The starting design was an antibody Fv that sat, mainly through heavy-chain CDR-H2 and CDR-H3, against a loop and an acidic helix of dipicolinate synthase from Gammaproteobacteria.

The target, possibly a single domain: MANPPTEELTILRWPEVSKRTGYKSKSHVEQLEKKGLFPPSVKIGSRAKGWVSVEITEWIQERIAESRGKMGDAA

The starting Fv: VH: EVQLVESGGGLVQPGGSLRLSCAASGYTISDYAMNWVRQAPGKGLEWVGWINARQGKITYAADFKRRFTFSLDTSKSTAYLQMNSLRAEDTAVYYCAKNKGKYTPFGLAMDVWGQGTLVTVSS VL: DIQMTQSPSSLSASVGDRVTITCSASQDIDEYLNWYQQKPGKAPKVLIYFTDRLQSGVPSRFSGSGSGTDFTLTISSLQPEDFATYYCQQVDDTPRTFGQGTKVEIK

In silico complex, binder last:
């Protein structure tokens, strides 16, 4: 699914992150974050967090590049 | 062109300190994890640790945690390795090396390395 | 820490030989394994990442395979420029440990 315009820097909440990335488990994504395999969340309130929209787009782009055979591509 | 250049190596007495620099060009240094890897003369590679500014993490291999400190100066596009309480076994060429990607398993490879800087710890 | 053991520690081979280097992990690392080549006096360079993905600019005579604990680097027909030391590295966990290296020498 195409992401909204990437030039706008916004903070996404979990439902939108889930929709864009296809992950259904927030806890799974948090484990990936601990391993450095997902964009880090940011606090937006005392008990609320979100993700930076541009970083989610970068993650998606990196996953697409890996999936579509970027082996041997020039660096 | 992405490039890394280490500097600051040299001869130091046991117990001394030394700060190594890793100057990065061709990319934003805070966007990718920076690794430090060393190699004693005639020996294999040893991962010293990394600074991952994007994830807010610094990790040292256990043998270095008390004596070595990583830092990053994004305004100078430079990573630093501060080494304290140096010993003869710290004699090695020290490399900095950049992760290939930001967020994926493929990106955990170190695809750009500096030329290395020699640290000699000797009386 | 995950320990990585390479075999053999060194080997002698002729141009044109098929060379196989193995790397064993002390625990399951899935496919989180990279291979590096290092020539004397030079920094290492990545050849293969994530077990079997070839880095850009690396000749197709290099290949990797494996999963879990046992991994292999193969050079299908050794060339003069391939005489070097090869290291595996696991990236499943920190510290990102290397194997001890395999030196490939001219026979």
């Amino acid at each position: 699914m195409a992401n909204p315009p990437t030039e706008e820097l916004t903070i996404l909440r979990w439902p939108e992150v889930s929709k864009r990335t296809g992950y259904k488990s927030k806890s799974h994504v948090e484990q990936l974050e601990k391993k450095g395999l997902f964009p880090p969340s940011v606090k937006i309130g005392s008990r609320a967090k979100g993700w930076v929209s541009v970083e989610i787009t970068e993650w998606i782009q990196e996953r697409i590049a890996e999936s579509r055979g970027k082996m041997g591509d020039a660096a | 062109e992405v490039q890394l250049v280490e500097s600051g190596g040299g001869l130091v007495q046991p117990g001394g300190s030394l700060r190594l620099s890793c100057a990065a060009s061709g990319y934003t240094i805070s966007d990718y994890a920076m690794n430090w890897v060393r190699q004693a003369p005639g020996k294999g590679l040893e991962w010293v640790g990394w600074i991952n500014a994007r994830q807010g993490k610094i990790t040292y291999a256990a043998d270095f945690k008390r004596r070595f400190t990583f830092s990053l100066d994004t305004s100078k596009s430079t990573a630093y390795l501060q080494m304290n309480s140096l010993r003869a076994e710290d004699t090695a060429v020290y490399y900095c090396a950049k992760n290939k990607g930001k967020y994926t398993p493929f990106g955990l490879a170190m695809d750009v390395w500096g030329q290395g800087t020699l640290v000699t710890v000797s009386s | 820490d995950i320990q990585m053991t390479q075999s053999p520690s060194s080997l002698s081979a002729s141009v044109g030989d098929r060379v196989t280097i193995t790397c064993s992990a002390s625990q399951d690392i899935d496919e989180y394994l990279n291979w590096y080549q290092q020539k004397p006096g030079k920094a290492p360079k990545v050849l293969i990442y994530f077990t079997d993905r070839l880095q850009s600019g690396v000749p197709s005579r290099f290949s990797g395979s494996g999963s879990g604990t046992d991994f292999t680097l193969t050079i299908s027909s050794l060339q003069p420029e391939d005489f070097a030391t090869y290291y595996c590295q696991q990236v499943d966990d920190t510290p990102r440990t290397f194997g001890q290296g395999t030196k490939v020498e001219i026979k």

Every structure and binding effect here was predicted by computer, not measured. Numbering is sequential along each chain.

Heavy-chain Arg54 formed salt bridges with target Glu55 and Glu58, and heavy-chain Lys102 also paired with Glu58. Heavy-chain Tyr103 lay against target Phe38, Pro39, Glu58 and Trp59, while the CDR-H3 backbone hydrogen-bonded to target Glu62. Heavy-chain Pro105 and Leu108 covered target Leu37, and the light chain reached only the target's C-terminal tail.

The first mutant combined heavy-chain p.Gln55Tyr with light-chain p.Glu31Tyr, and computed binding went up. In CDR-H2, the glutamine had rested on target Gly36 and Pro40 and hydrogen-bonded to the Phe38 backbone. Tyrosine kept these contacts and added a bond to the Gly36 backbone, its ring plausibly suiting the exposed loop. Light-chain position 31 made no stable contact either way, though its effect was not isolated. Both substitutions were carried forward.

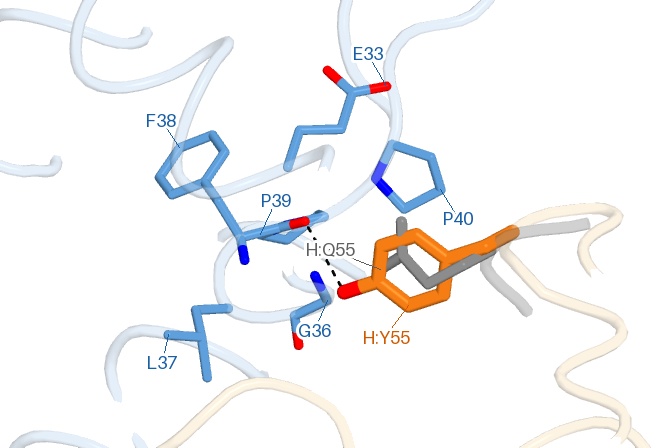
Heavy-chain p.Gln55Tyr, with the old side chain gray, the new one orange, and target residues including Gly36, Phe38 and Pro40 blue. These views use one predicted model apiece and draw its polar contacts as dashes; a bond that most other predictions lack is treated as absent in the text.

Light-chain p.Tyr49Phe and p.Ser56Ile left computed binding about the same and were not kept. The framework tyrosine and CDR-L2 serine had only grazed the target's tail around Gly72, and their replacements made no lasting contact, suggesting that the tail contributed little.

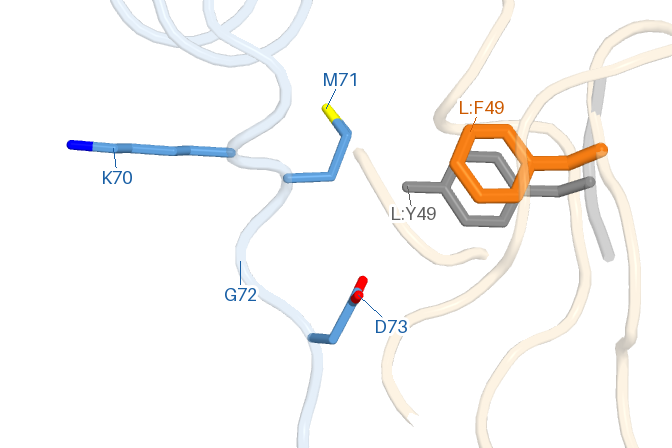
Light-chain p.Tyr49Phe with target Lys70, Met71, Gly72 and Asp73.

With heavy-chain p.Tyr32Phe and p.Arg54Glu, the mutant scored below the best design so far. Arginine's salt bridges to target Glu55 and Glu58 gave way to a carboxylate close to Glu58, and neighbouring heavy-chain Tyr55 lost its bonds to the target backbone. Charge reversal was the likely cause, since position 32 in CDR-H1 stayed off the target.

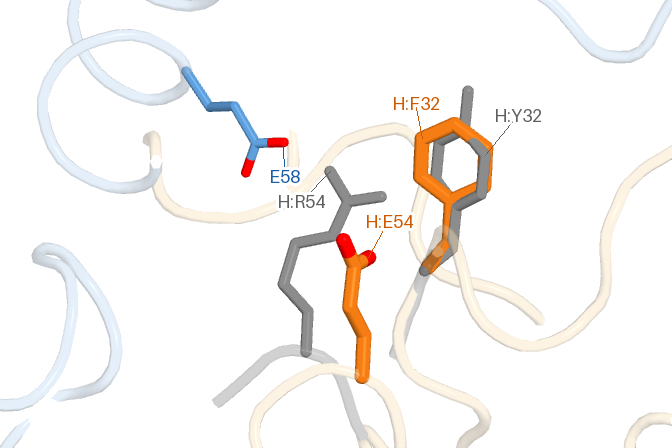
Heavy-chain p.Arg54Glu and p.Tyr32Phe with target Glu58, the old binder superimposed on the new pose.

Heavy-chain p.Tyr103Phe with p.Phe106Ser was inferior by the score. Phenylalanine at 103 preserved the ring packing but could not make the hydrogen bond that tyrosine now offered target Glu58. Serine at 106 added a bond to target Glu66, though with far less surface to lay against it. Either the missing hydroxyl at 103 or the missing ring at 106 could have been responsible.

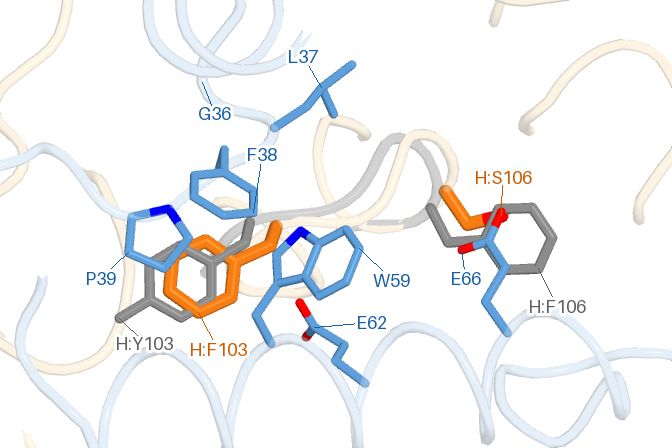
Heavy-chain p.Tyr103Phe and p.Phe106Ser with target Pro39, Trp59, Glu62 and Glu66.

Computed binding went down with heavy-chain p.Tyr32Trp and p.Lys102Arg. Arginine retained the lysine's contacts, including the salt bridge to target Glu58, and added another to Glu62, while the tryptophan found no steady partner. The contacts did not explain this loss.

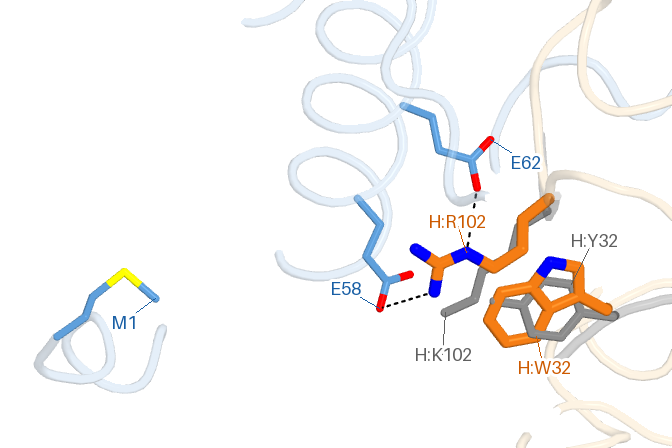
Heavy-chain p.Lys102Arg and p.Tyr32Trp with target Met1, Glu58 and Glu62.

A mutant carrying heavy-chain p.Asn52Arg and light-chain p.Asp92Phe scored above the best design so far. Neither original residue had held a contact. The arginine in CDR-H2 now brushed target Glu33, Gly36, Phe38 and Pro40, and the phenylalanine in CDR-L3 hydrogen-bonded through its backbone to target Lys35. Heavy-chain Arg54 lost target Glu55 but kept Glu58. Both substitutions made the binder more positive, which may have suited this acidic surface, and both were kept.

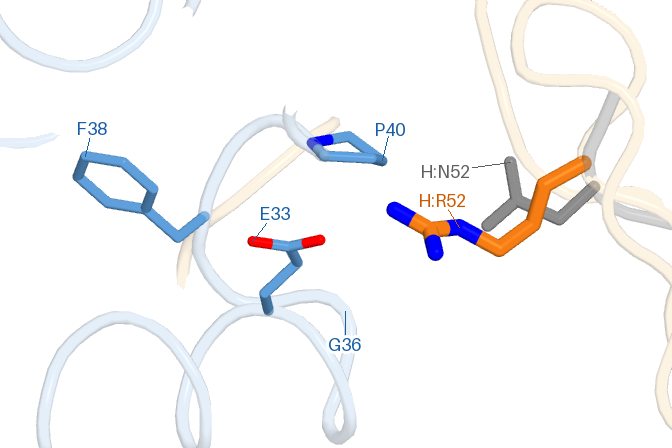
Heavy-chain p.Asn52Arg with target Glu33, Gly36, Phe38 and Pro40.

When heavy-chain p.Pro105Gly was paired with light-chain p.Arg53Asn, computed binding went down. Glycine gained a backbone hydrogen bond to target Glu66 but gave up the proline's contact with target Leu37. Losing that hydrophobic contact and loosening CDR-H3 probably cost more than the bond returned. Light-chain position 53 had no stable contact before or after, although it did lose a positive charge.

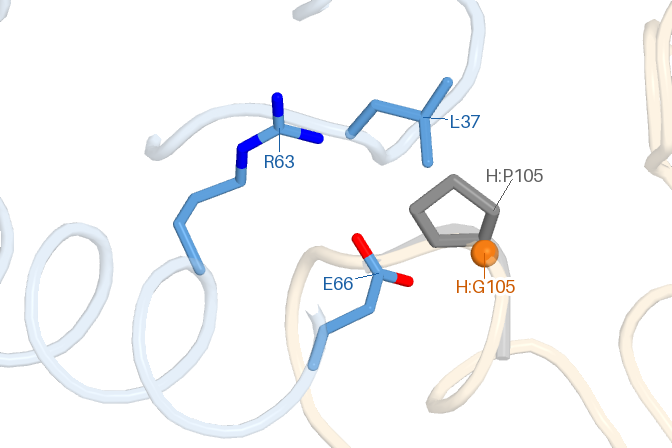
Heavy-chain p.Pro105Gly with target Leu37, Arg63 and Glu66.

Heavy-chain p.Lys57Val and p.Phe106Arg together scored below the best design so far. Valine lay against target Pro40, as the CDR-H2 lysine had. Arginine formed a salt bridge with target Glu66 in place of the phenylalanine's backbone hydrogen bond, and light-chain Phe92 lost its bond to target Lys35. The new charge pair was evidently not enough, but neither substitution could be blamed alone.

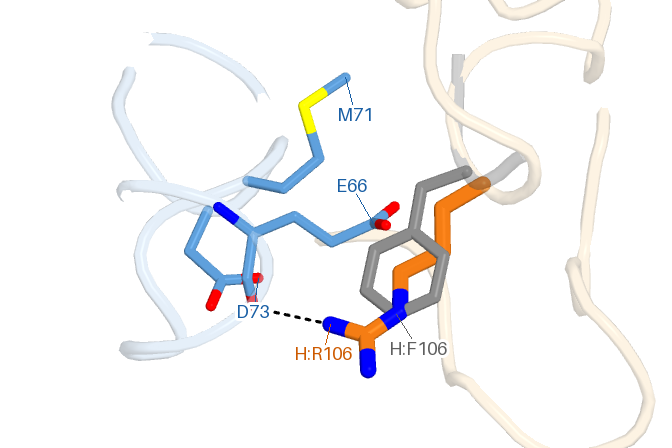
Heavy-chain p.Phe106Arg with target Glu66, Met71 and Asp73.

Heavy-chain p.Gly101Arg with p.Phe106Pro was superior by the score. Arginine settled against target Glu62, which glycine had scarcely reached. Proline stayed against target Glu66 without the former backbone hydrogen bond, while light-chain Arg53 gained a salt bridge to that glutamate and heavy-chain Tyr103 reached target Leu37. Removing a glycine and adding a proline may have stiffened CDR-H3, and the extra positive charge may also have helped. Both substitutions were carried forward.

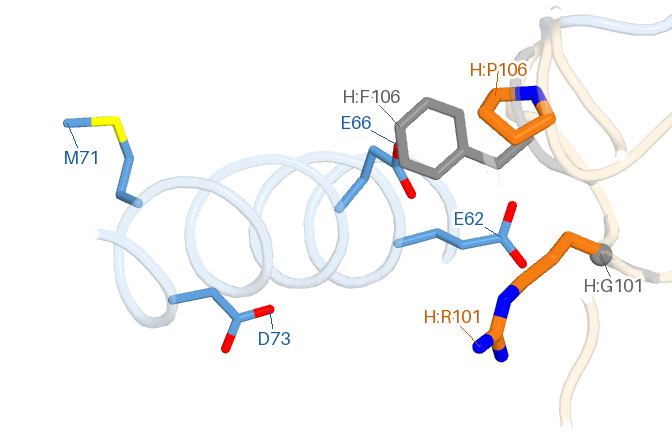
Heavy-chain p.Phe106Pro and p.Gly101Arg with target Glu62, Glu66, Met71 and Asp73.

With heavy-chain p.Arg54Tyr and light-chain p.Gln55Ala, computed binding went down sharply. The tyrosine found no steady contact to replace arginine's salt bridge to target Glu58, and heavy-chain Tyr103 lost its hydrogen bond to the same glutamate. Light-chain position 55, in CDR-L2, was off the target in both forms, which pointed to the loss of the arginine.

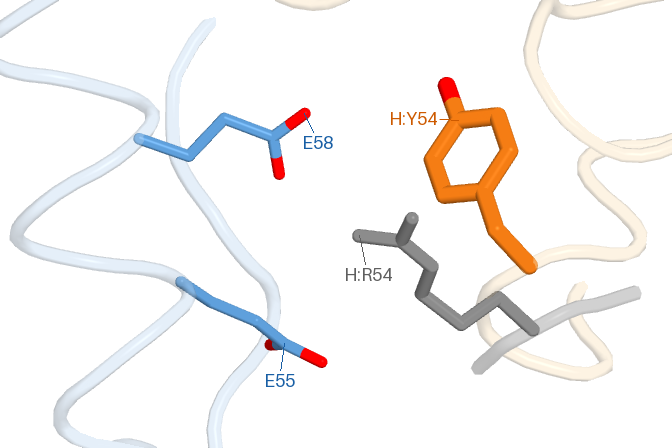
Heavy-chain p.Arg54Tyr with target Glu55 and Glu58.

Combining heavy-chain p.Arg54Tyr with p.Lys57Asp gave a mutant that scored far below the best design so far. Here the tyrosine leaned on target Glu55, but the salt bridge to Glu58 was again gone, and the short aspartate only skimmed target Pro40. CDR-H2 had traded two positive charges for a negative one, presumably a poor match for the target's glutamates.

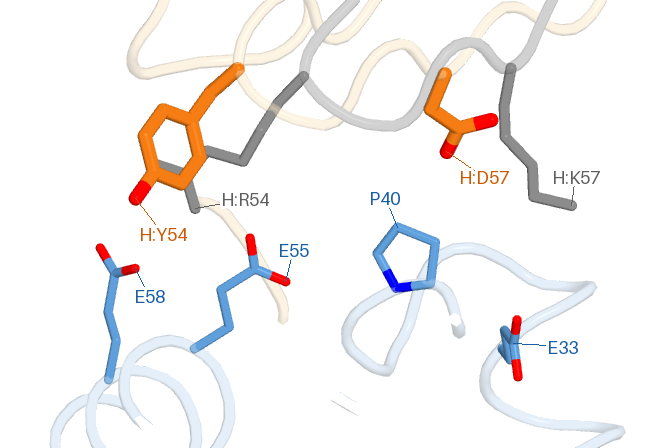
Heavy-chain p.Arg54Tyr and p.Lys57Asp with target Glu33, Pro40, Glu55 and Glu58.

Heavy-chain p.Lys57Asp alongside light-chain p.Thr94Pro was inferior by the score. Aspartate again surrendered most of the lysine's contact with target Pro40. The proline in CDR-L3 just reached target Lys34, where threonine had made no stable contact. New bonds from light-chain Asp93 and Arg96 to target Lys35 apparently did not compensate.

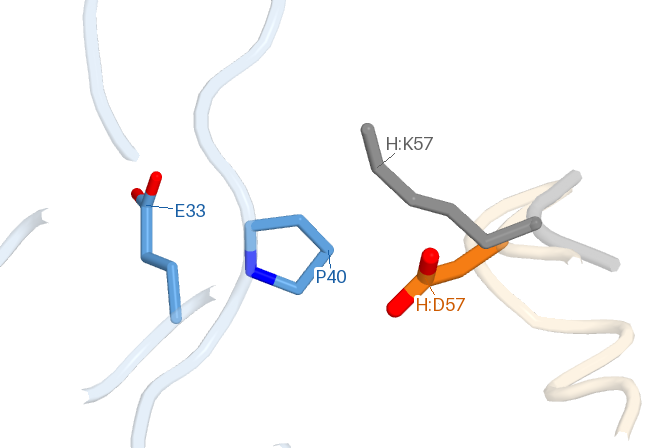
Heavy-chain p.Lys57Asp with target Glu33 and Pro40.

Computed binding also went down for heavy-chain p.Arg54Tyr with light-chain p.Thr94Pro. The proline stayed off the target, and heavy-chain positions 54 and 103 both lost their bonds to target Glu58. This time the new tyrosine both rested on and hydrogen-bonded to target Glu55, perhaps explaining why the drop was smaller than in its other pairings.

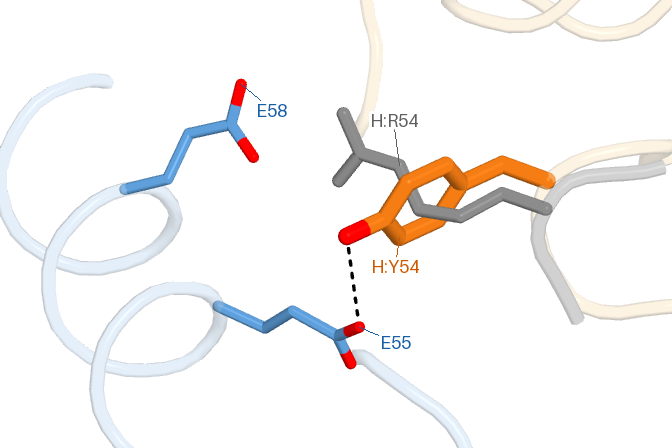
Heavy-chain p.Arg54Tyr beside target Glu55 and Glu58.

Light-chain p.Gln55Ala and p.Thr94Pro scored about level with the best design so far and were not adopted. Neither original residue had engaged the target, nor did the alanine, and the proline only brushed target Lys34. Their joint neutrality suggested that heavy-chain p.Arg54Tyr and p.Lys57Asp had driven the preceding losses.

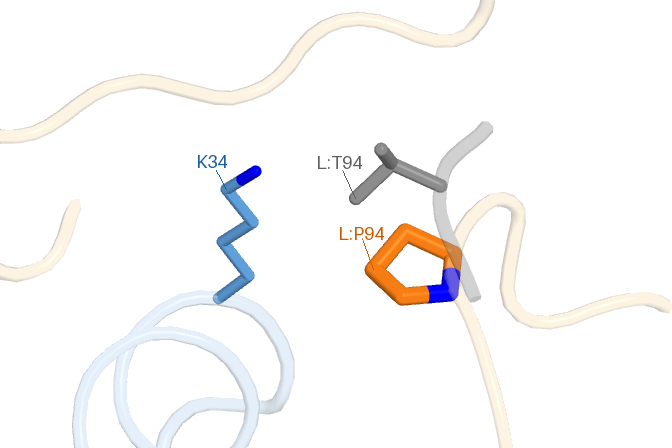
Light-chain p.Thr94Pro with target Lys34.

The mutant with heavy-chain p.Lys57Asn and light-chain p.Arg53His scored below the best design so far. Asparagine kept the contact with target Pro40. Histidine lost the arginine's salt bridge to target Glu66, though it also escaped the like charge of target Lys70. Losing positive charge was a plausible cause, but the pose shifted as well, making the two substitutions hard to separate.

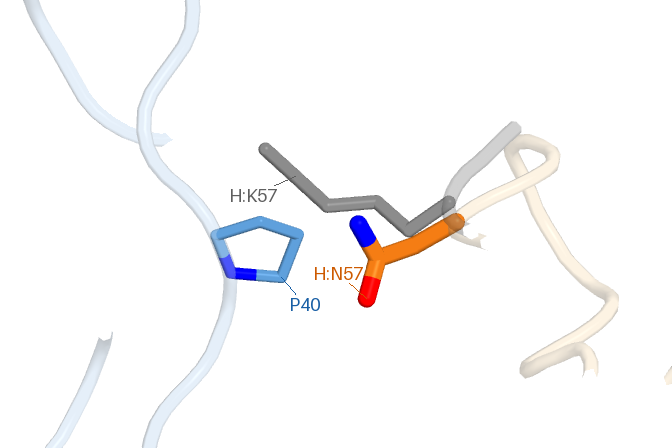
Heavy-chain p.Lys57Asn with target Pro40, the old binder superimposed on the new pose.

The best design overall therefore carried heavy-chain p.Asn52Arg, p.Gln55Tyr, p.Gly101Arg and p.Phe106Pro, with light-chain p.Glu31Tyr and p.Asp92Phe. Its computed binding was far above that of the starting design. Its interface, predicted with moderate confidence, included a salt bridge from heavy-chain Arg52 to target Glu33.

The final Fv: VH: EVQLVESGGGLVQPGGSLRLSCAASGYTISDYAMNWVRQAPGKGLEWVGWIRARYGKITYAADFKRRFTFSLDTSKSTAYLQMNSLRAEDTAVYYCAKNKRKYTPPGLAMDVWGQGTLVTVSS VL: DIQMTQSPSSLSASVGDRVTITCSASQDIDYYLNWYQQKPGKAPKVLIYFTDRLQSGVPSRFSGSGSGTDFTLTISSLQPEDFATYYCQQVFDTPRTFGQGTKVEIK

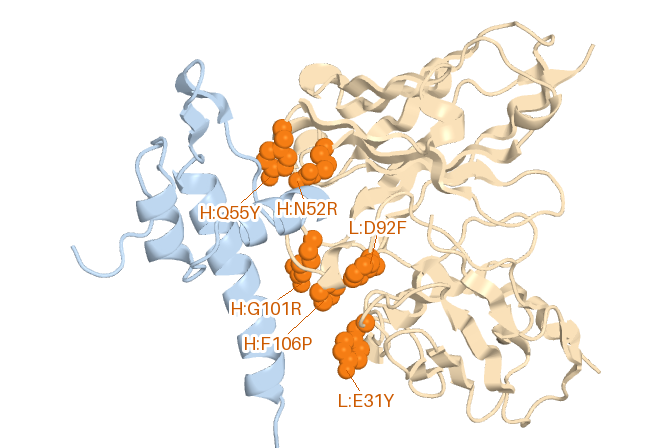
The whole final complex, with the target pale blue, the binder pale orange and side chains that differ from the start as orange spheres.

The predictions favored a binder that met the target's glutamates with well-placed positive side chains. Heavy-chain Arg54 against target Glu58 was the best supported, joined by heavy-chain Lys102 on the same residue, heavy-chain Arg52 and Arg101 at target Glu33 and Glu62, and light-chain Arg53 at target Glu66. Over the target's loop from Leu37 to Pro40, they favored rings and aliphatic surface: heavy-chain Tyr55, Pro105, Leu108, the long side chain of Lys57, and Tyr103, whose hydroxyl also reached target Glu58. Heavy-chain Pro106 and light-chain Phe92 belonged to the favored set too, though every gain came from a pair of substitutions.

The changes to avoid, by these predictions, were replacing heavy-chain Arg54, shortening heavy-chain Lys57, putting acidic residues at either site, and probably making CDR-H3 more flexible. An extra salt bridge was no guarantee, since mutants with arginine at heavy-chain 102 or 106 gained one and still scored lower.